Designing a minibinder against a bacterial DUF4256 domain-containing protein

The starting design is a 66-residue minibinder that lays its strands across the loops and strands of its target, a bacterial DUF4256 domain-containing protein. Nothing here is measured by experiment: all structures and binding effects are computed predictions.

Target sequence: MEKHVDNLISKDELLKILEDRFNQNISRHPNIKWVEIVPLLENNPERITSLSYLEASNGEPDVTVINGQLVYVDFSKESPKGRRSLCYDKDARVNRKKFPPASSVCEVCDQWQVELLTENDYHVLQEIQAVDLKTSSWLFTPDNIRQLGGAIFGDRRYDTTFIYHNGADSYYASRGFRAKLILK

Starting binder sequence: MTLKEIFKGKKILDVEIETFPYGYGHIEVWLEDEIQVSIPYGDEDAEEPAIVYYDKNKEESEIIDE

Predicted complex (target, then binder):
Amino acid sequence: MEKHVDNLISKDELLKILEDRFNQNISRHPNIKWVEIVPLLENNPERITSLSYLEASNGEPDVTVINGQLVYVDFSKESPKGRRSLCYDKDARVNRKKFPPASSVCEVCDQWQVELLTENDYHVLQEIQAVDLKTSSWLFTPDNIRQLGGAIFGDRRYDTTFIYHNGADSYYASRGFRAKLILK
Amino acid sequence: MTLKEIFKGKKILDVEIETFPYGYGHIEVWLEDEIQVSIPYGDEDAEEPAIVYYDKNKEESEIIDE
């Protein structure tokens, strides 16, 4: 569990932040009006809670369309500061012999009821806005890679998106993760 | 906060190296007091090294610019 839960902002303050961000970043959602988003949030307290966690951890969530789905996704320039230094999942965390991290990416995503970006989601995000120029982000790892002990992450160097691999139990101060919340 | 301020007087508990394709990566340092630092190498696209600090107790992270 994230220890900064006590820093969650009110629903009204969150909605103001999200609206301001929406209006300042029209290129992320050129065919969408804020009036369409409001009811999807105001009548859905679990979405408000999820977005509060994303905001509190410095994800800077904003609206876009990925693969035909309306989503919130973390648009912070670098991997969100409140979500770094995590290994991939619970099994990787509990099986570390030394220096286990306090949590893992998959545990946090389950707790916050959000989804980790797939490799495809990440490529789409990188075409909308360049992110992870100094840090990197864990990505949803297919079972065939995970069963062999690995996990995948991405960054952007030379104005190009790269996808890499490491052990699922690895974790670094310079690596976090990005999440999405499907609105429809 | 500076790199010197983070390291001065702290015991290094462990060090690991992550290497990416094309010859770059970072050195991961675990310090006492639950501090972790990522130090990049070979990242020629960066104008400055993006050294990243993480304090597990405070759940705080910063990119260090000195």
């Amino acid at each position: 569990m994230e220890k900064h839960v006590d820093n969650l902002i009110s629903k009204d303050e969150l909605l103001k932040i999200l609206e301001d961000r929406f209006n300042q970043n029209i290129s992320r959602h050129p065919n969408i009006k804020w009036v369409e988003i409001v009811p999807l949030l105001e009548n859905n307290p679990e979405r408000i809670t999820s977005l509060s966690y994303l905001e509190a951890s410095n994800g800077e969530p904003d609206v876009t369309v990925i693969n035909g789905q309306l989503v919130y996704v973390d648009f912070s320039k670098e991997s969100p500061k409140g979500r770094r230094s995590l290994c991939y999942d619970k099994d990787a965390r509990v099986n570390r012999k030394k220096f286990p991290p306090a949590s893992s990416v998959c545990e946090v995503c389950d707790q916050w009821q959000v989804e980790l970006l797939t490799e495809n989601d990440y490529h789409v995000l990188q075409e909308i806005q360049a992110v992870d120029l100094k840090t990197s982000s864990w990505l949803f790892t297919p079972d065939n890679i995970r069963q062999l002990g690995g996990a995948i992450f991405g960054d952007r160097r030379y104005d190009t998106t790269f996808i890499y691999h490491n052990g699922a139990d690895s974790y670094y101060a310079s690596r976090g993760f990005r999440a999405k919340l499907i609105l429809k | 906060m500076t790199l010197k301020e983070i390291f001065k007087g702290k015991k290094i508990l462990d060090v690991e190296i992550e290497t990416f394709p094309y010859g770059y990566g970072h050195i991961e340092v675990w310090l006492e007091d639950e501090i972790q630092v990522s130090i990049p190498y070979g990242d020629e696209d960066a104008e400055e090294p993006a050294i990243v600090y993480y304090d597990k107790n405070k759940e705080e992270s910063e990119i260090i610019d000195e």

The binder's Glu18 forms a salt bridge with target Arg175, while Phe20 and Trp30 rest on aromatic side chains. Glu28, Gln36 and Ser38 hydrogen-bond to the target loop spanning Tyr171 to Ser174. Below, residues belong to the binder unless marked as the target's. Each design modifies the incumbent, the best design so far.

1. Claim: the design with Asp14→Leu, Ser38→Asp and Glu59→Arg binds better than the incumbent. Agree or disagree? Result: Disagree; it is predicted to bind far worse. Asp14 originally lies against target Phe99, Glu59 is peripheral, and Ser38 hydrogen-bonds to target Ala173 and Ser174. The variant has no reliable placement, perhaps because a carboxylate fits poorly where the small hydroxyl meets the target backbone.

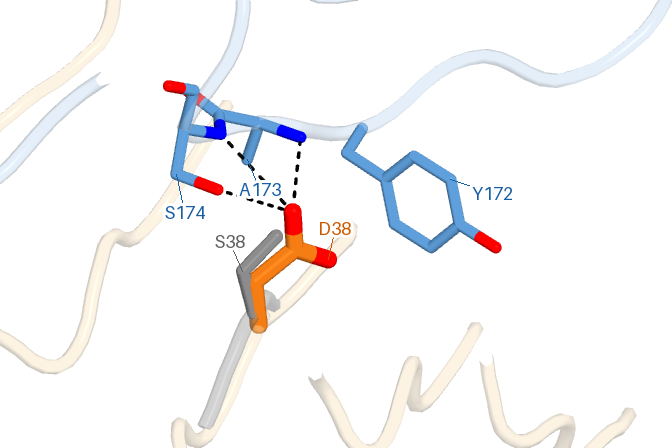
Ser38→Asp beside target Tyr172, Ala173 and Ser174, with the old side chain gray, the new one orange and target residues blue. In every panel, a dashed line is a polar contact in that particular model; only those that persist from model to model count as bonds in the text.

2. What would you expect from Ala50→Arg and Glu62→Pro? Result: Expect much weaker binding. In the incumbent, Ala50 touches target Lys134 and Glu62 grazes target Arg84. No convincing complex emerges. Arginine may repel that lysine, and proline, lacking a backbone NH, may disturb the binder's fifth strand.

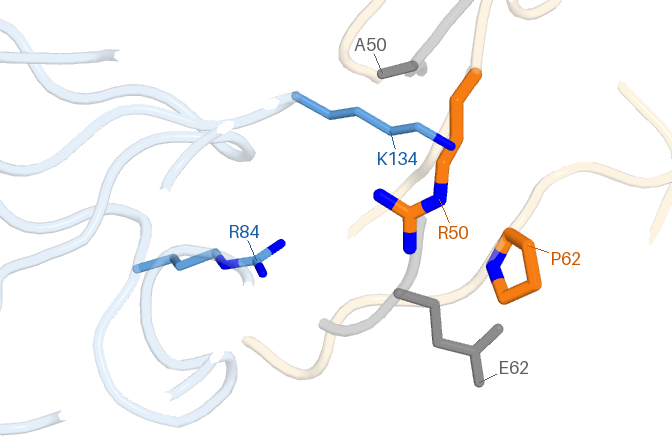
Ala50→Arg and Glu62→Pro with target Arg84 and Lys134.

3. How should Glu18→Arg, Lys56→Arg and Glu62→Ile together rank against the incumbent? Result: Far below it in predicted binding. Glu18 normally engages target Asn166 and Arg175, and Lys56 bonds to the backbone of target Pro100. The new contacts are uncertain, but reversing the charge beside a target arginine is a plausible cause.

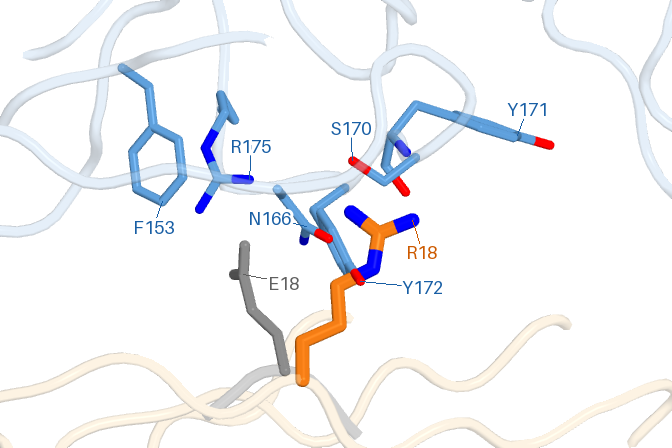
Glu18→Arg, overlaid on the earlier pose, near target Asn166, Tyr172 and Arg175.

4. Which binds more strongly, the incumbent or the design with Phe20→Ile, Lys56→Leu and Ser61→Gln? Result: The incumbent, by a wide predicted margin. The variant cannot be placed with confidence. Isoleucine may fit target Phe153 and Tyr164 poorly, leucine cannot supply lysine's side-chain hydrogen bond, and glutamine may be too long to copy serine's bond to target Arg84.

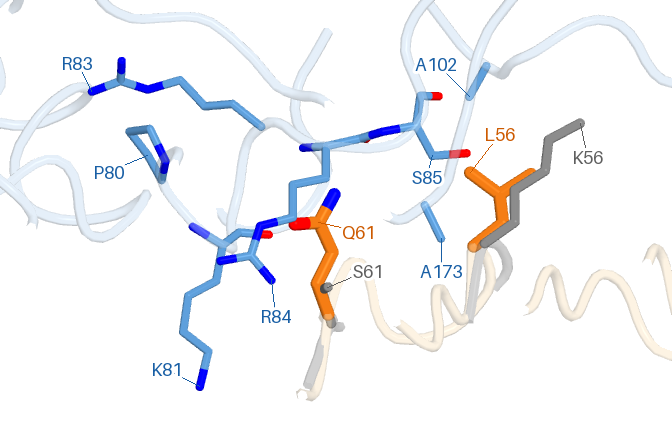
Ser61→Gln and Lys56→Leu, overlaid on the earlier pose, with target Lys81, Arg84 and Ala102.

5. Claim: Asp14→Ala, Glu44→Leu and Tyr53→Leu improve on the incumbent. Agree or disagree? Result: Disagree; computed binding is worse. Asp14 leans on target Phe99, whereas Glu44 and Tyr53 only brush target Tyr158 and Ala173. Without a dependable model of the new complex, the cause stays open.

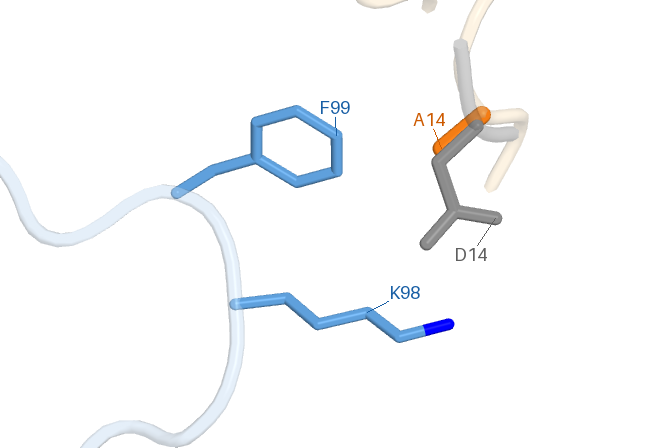
Asp14→Ala beside target Lys98 and Phe99.

6. What would you expect from Phe20→Leu, Glu59→Leu and Asp65→Lys? Result: Expect much stronger binding; this becomes the incumbent. Leu20 keeps the packing against target Phe153 and Tyr164, so that patch seems not to require an aromatic partner. Leu59 remains marginal and Lys65 finds no lasting contact. Elsewhere, Ser38 settles against target Ala173 and Glu62 pairs with target Lys81. No single replacement can take the credit.

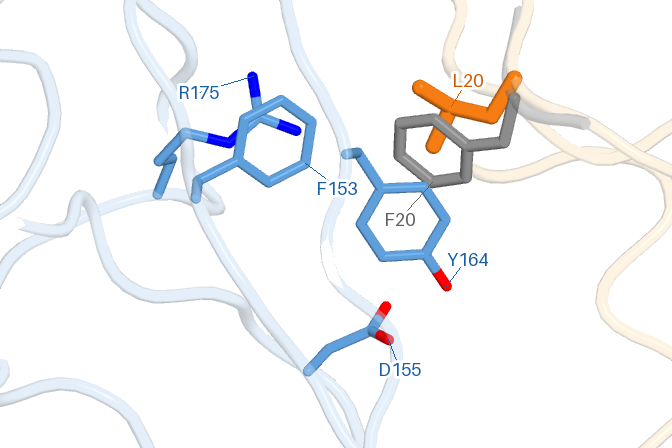
Phe20→Leu with target Phe153, Asp155, Tyr164 and Arg175.

7. Where should the design with Glu16→Leu, Glu48→Asp and Lys56→Thr rank? Result: Far below the incumbent in predicted binding. Leu16 gives up a salt bridge to target Arg96, and the shorter Thr56 loses contact with target Pro100 and Ala102. Position 48 still only skims target Lys134. The lost contacts, including some elsewhere, may together outweigh new ones from Gln36 and Tyr54.

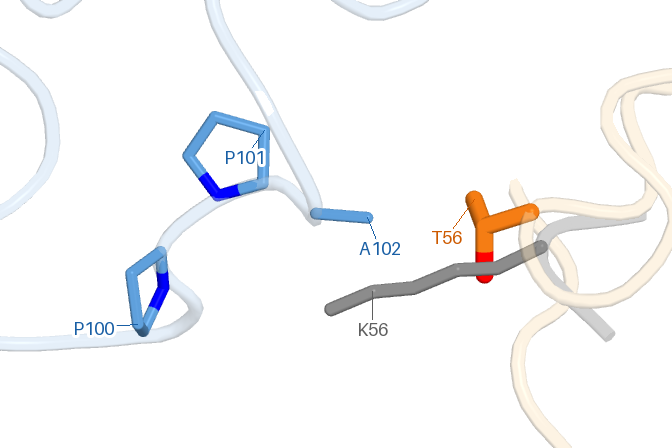
Lys56→Thr beside target Pro100, Pro101 and Ala102.

8. Which binds more strongly, the incumbent or the design with His26→Asp and Ser38→Gln? Result: The incumbent is predicted to be far stronger. Its His26 rests on target Tyr172, and Ser38 fits closely against target Ala173 and Ser174. The variant's position is unresolved. As in design 1, a larger residue at 38 may crowd this target loop.

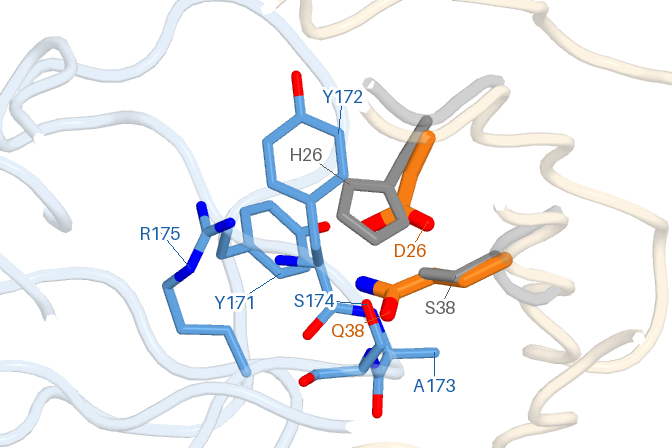
Ser38→Gln and His26→Asp, overlaid on the earlier pose, along target Tyr171 to Arg175.

9. Claim: Ala46→Glu, Ala50→Tyr and Lys65→Gln make a better binder. Agree or disagree? Result: Agree; predicted binding improves, and all three carry forward. Glu46 reaches target Lys134 with a salt bridge that alanine cannot make. Tyr50 keeps the packing on that lysine and adds a hydrogen bond to its backbone, while Gln65 just grazes it. Surrounding the lysine probably helps, although Glu62 loses its bridge to target Lys81.

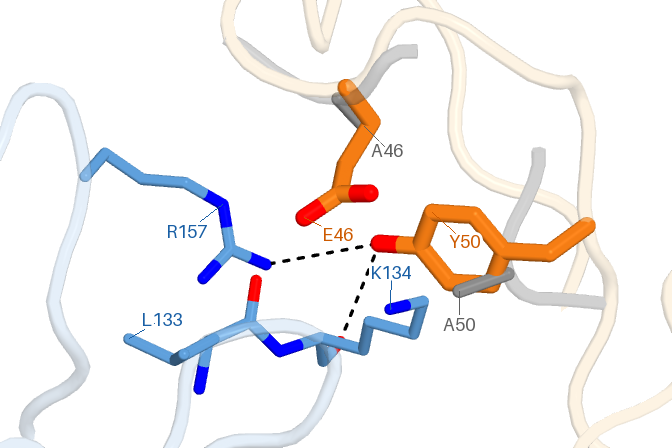
Ala50→Tyr and Ala46→Glu with target Leu133, Lys134 and Arg157.

10. What would you expect from Leu20→Val, Asp45→Val and Tyr54→Phe? Result: Expect much weaker binding. Val20 retains leucine's partners, and Phe54 still meets target Ser85 and Ala173, adding target Arg84. Val45, however, loses aspartate's packing on target Arg157 and Tyr158 and its hydrogen bond to the latter's backbone. Releasing this loop contact seems the likeliest cause.

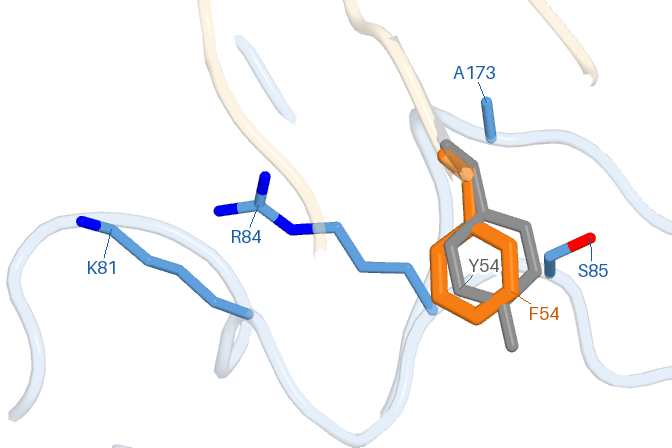
Tyr54→Phe with target Lys81, Arg84, Ser85 and Ala173.

11. How should Glu16→Asp with Glu18→Asn rank? Result: Below the incumbent in computed binding. Asp16 loses only faint contacts. Asn18 still bonds to target Asn166 and touches target Tyr172, but a neutral amide cannot keep the salt bridge to target Arg175, suggesting that charge matters here.

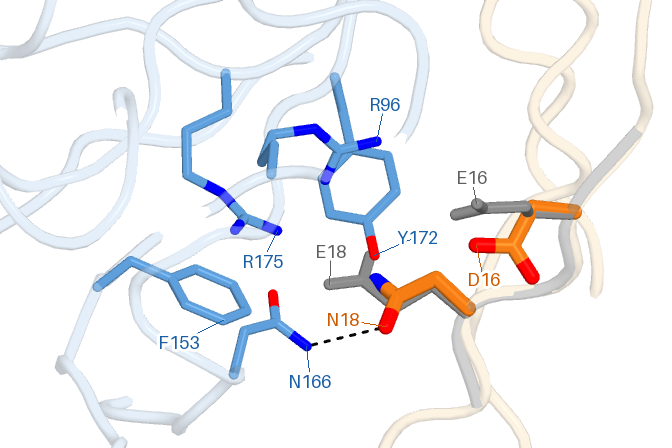
Glu18→Asn and Glu16→Asp with target Arg96, Asn166, Tyr172 and Arg175.

12. Which binds more strongly, the incumbent or the design with His26→Gln, Glu28→Trp and Val37→Asp? Result: Predictions heavily favor the incumbent. His26 and Val37 hardly touch the target, but Glu28 lies on target Tyr172 and bonds to the backbone of target Ala173. The variant yields no trustworthy arrangement. Tryptophan may be too bulky, or aspartate may unsettle the binder's third strand.

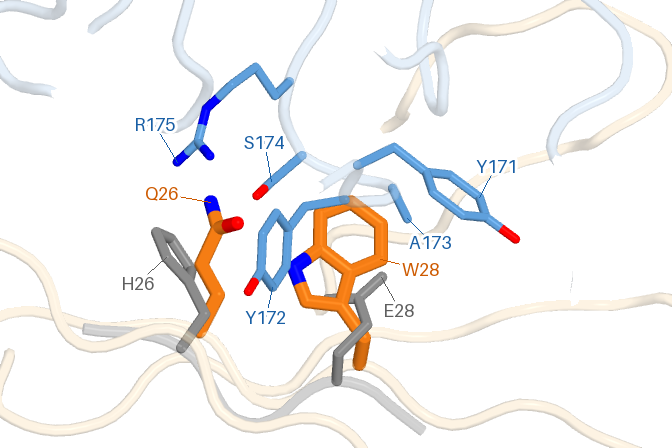
Glu28→Trp and His26→Gln, overlaid on the earlier pose, along target Tyr171 to Arg175.

13. Claim: Gln36→Lys, Glu44→Lys and Ser61→Ala beat the incumbent. Agree or disagree? Result: Disagree; modelled binding is far worse. In the incumbent, Gln36 hydrogen-bonds to target Ser85 and Ser61 to target Arg84. No clear binding mode remains. Alanine removes a hydroxyl, and the added positive charges may suit this lysine- and arginine-rich site poorly.

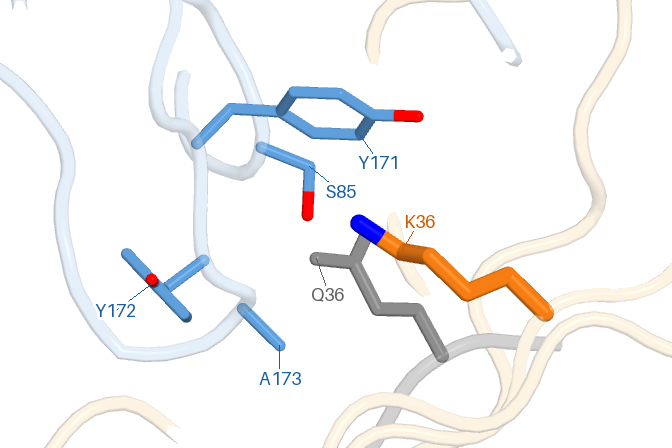
Gln36→Lys with target Ser85, Tyr171, Tyr172 and Ala173.

14. What would you expect from Gln36→Asn and Glu62→Gln? Result: Expect stronger binding; both replacements are kept. The shorter Asn36 loses the hydrogen bond to target Ser85 and most of its packing, and Gln62 has no steady partner. Tyr54 gains contacts with target Gly82 and Arg84, and His26 with target Tyr172, while Lys56 releases target Pro100 and Ala102. These mixed changes do not clearly explain the gain.

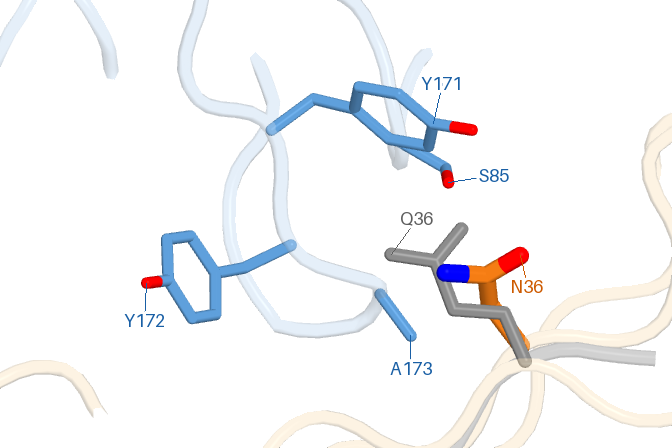
Gln36→Asn with target Ser85, Tyr171, Tyr172 and Ala173.

15. How should Glu18→Asp with Tyr50→Val rank? Result: Far below the incumbent in predicted binding. The new interface is undefined. Aspartate keeps the charge but may fall short of glutamate's partners, target Asn166 and Arg175, while valine may forfeit tyrosine's hold on target Lys134.

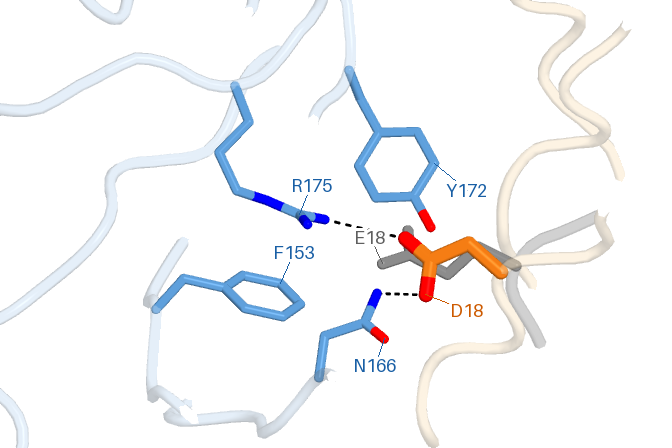
Glu18→Asp with target Phe153, Asn166, Tyr172 and Arg175.

16. Which binds more strongly, the incumbent or the design with Trp30→Val and Ile63→Gln? Result: The incumbent, by a large computed margin. Trp30 spans target Phe99 and Tyr171, hydrogen-bonding to the latter, and Ile63 rests on target Lys134. The variant finds no assured fit, possibly because both replacements remove nonpolar surface.

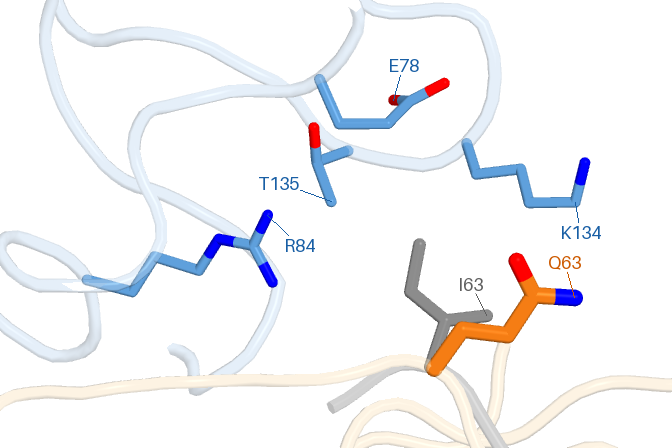
Ile63→Gln, overlaid on the earlier pose, near target Glu78, Arg84 and Lys134.

17. Claim: Ile17→Gln with Trp30→Val improves binding. Agree or disagree? Result: Disagree; it is predicted to bind far worse. Ile17 only skirts target Tyr172, and the variant again lacks a reliable placement. Two poor outcomes with Val30 suggest that the target's aromatic pair favors tryptophan's broad ring, though neither design isolates it.

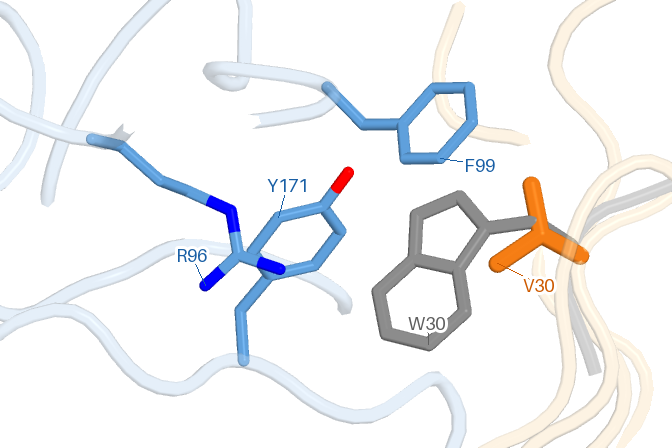
Trp30→Val, overlaid on the earlier pose, with target Arg96, Phe99 and Tyr171.

Design 14 is the best overall, with a confidently modelled interface and far better predicted binding than the start. Relative to the start, it carries Phe20→Leu, Gln36→Asn, Ala46→Glu, Ala50→Tyr, Glu59→Leu, Glu62→Gln and Asp65→Gln.

Final binder sequence: MTLKEIFKGKKILDVEIETLPYGYGHIEVWLEDEINVSIPYGDEDEEEPYIVYYDKNKLESQIIQE

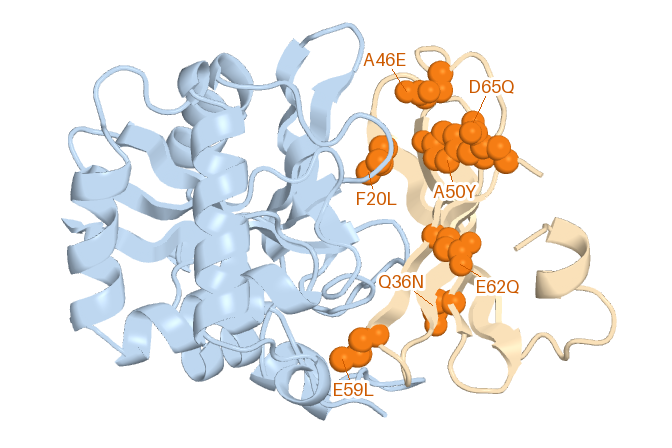
The final complex, with the target pale blue, the binder pale orange and side chains that differ from the start as orange spheres.

Because replacements always come in groups, each position's preference is an inference. The predictions favor acidic residues facing the target's positive charges: Glu18 at target Arg175, Asp43 and Asp45 around target Arg157, and Glu46, alongside Tyr50, at target Lys134. They favor nonpolar cover for its aromatic patches, with Leu20 on target Phe153 and Tyr164, and Trp30 on target Phe99 and Tyr171. Along target Ala173 and Ser174, they favor hydrogen bonds from Glu28 and a small Ser38. They disfavor designs that shorten, neutralize or reverse Glu18, enlarge positions 28 or 38, shrink Trp30, make Asp45 nonpolar, or put positive charge at 36 or 50.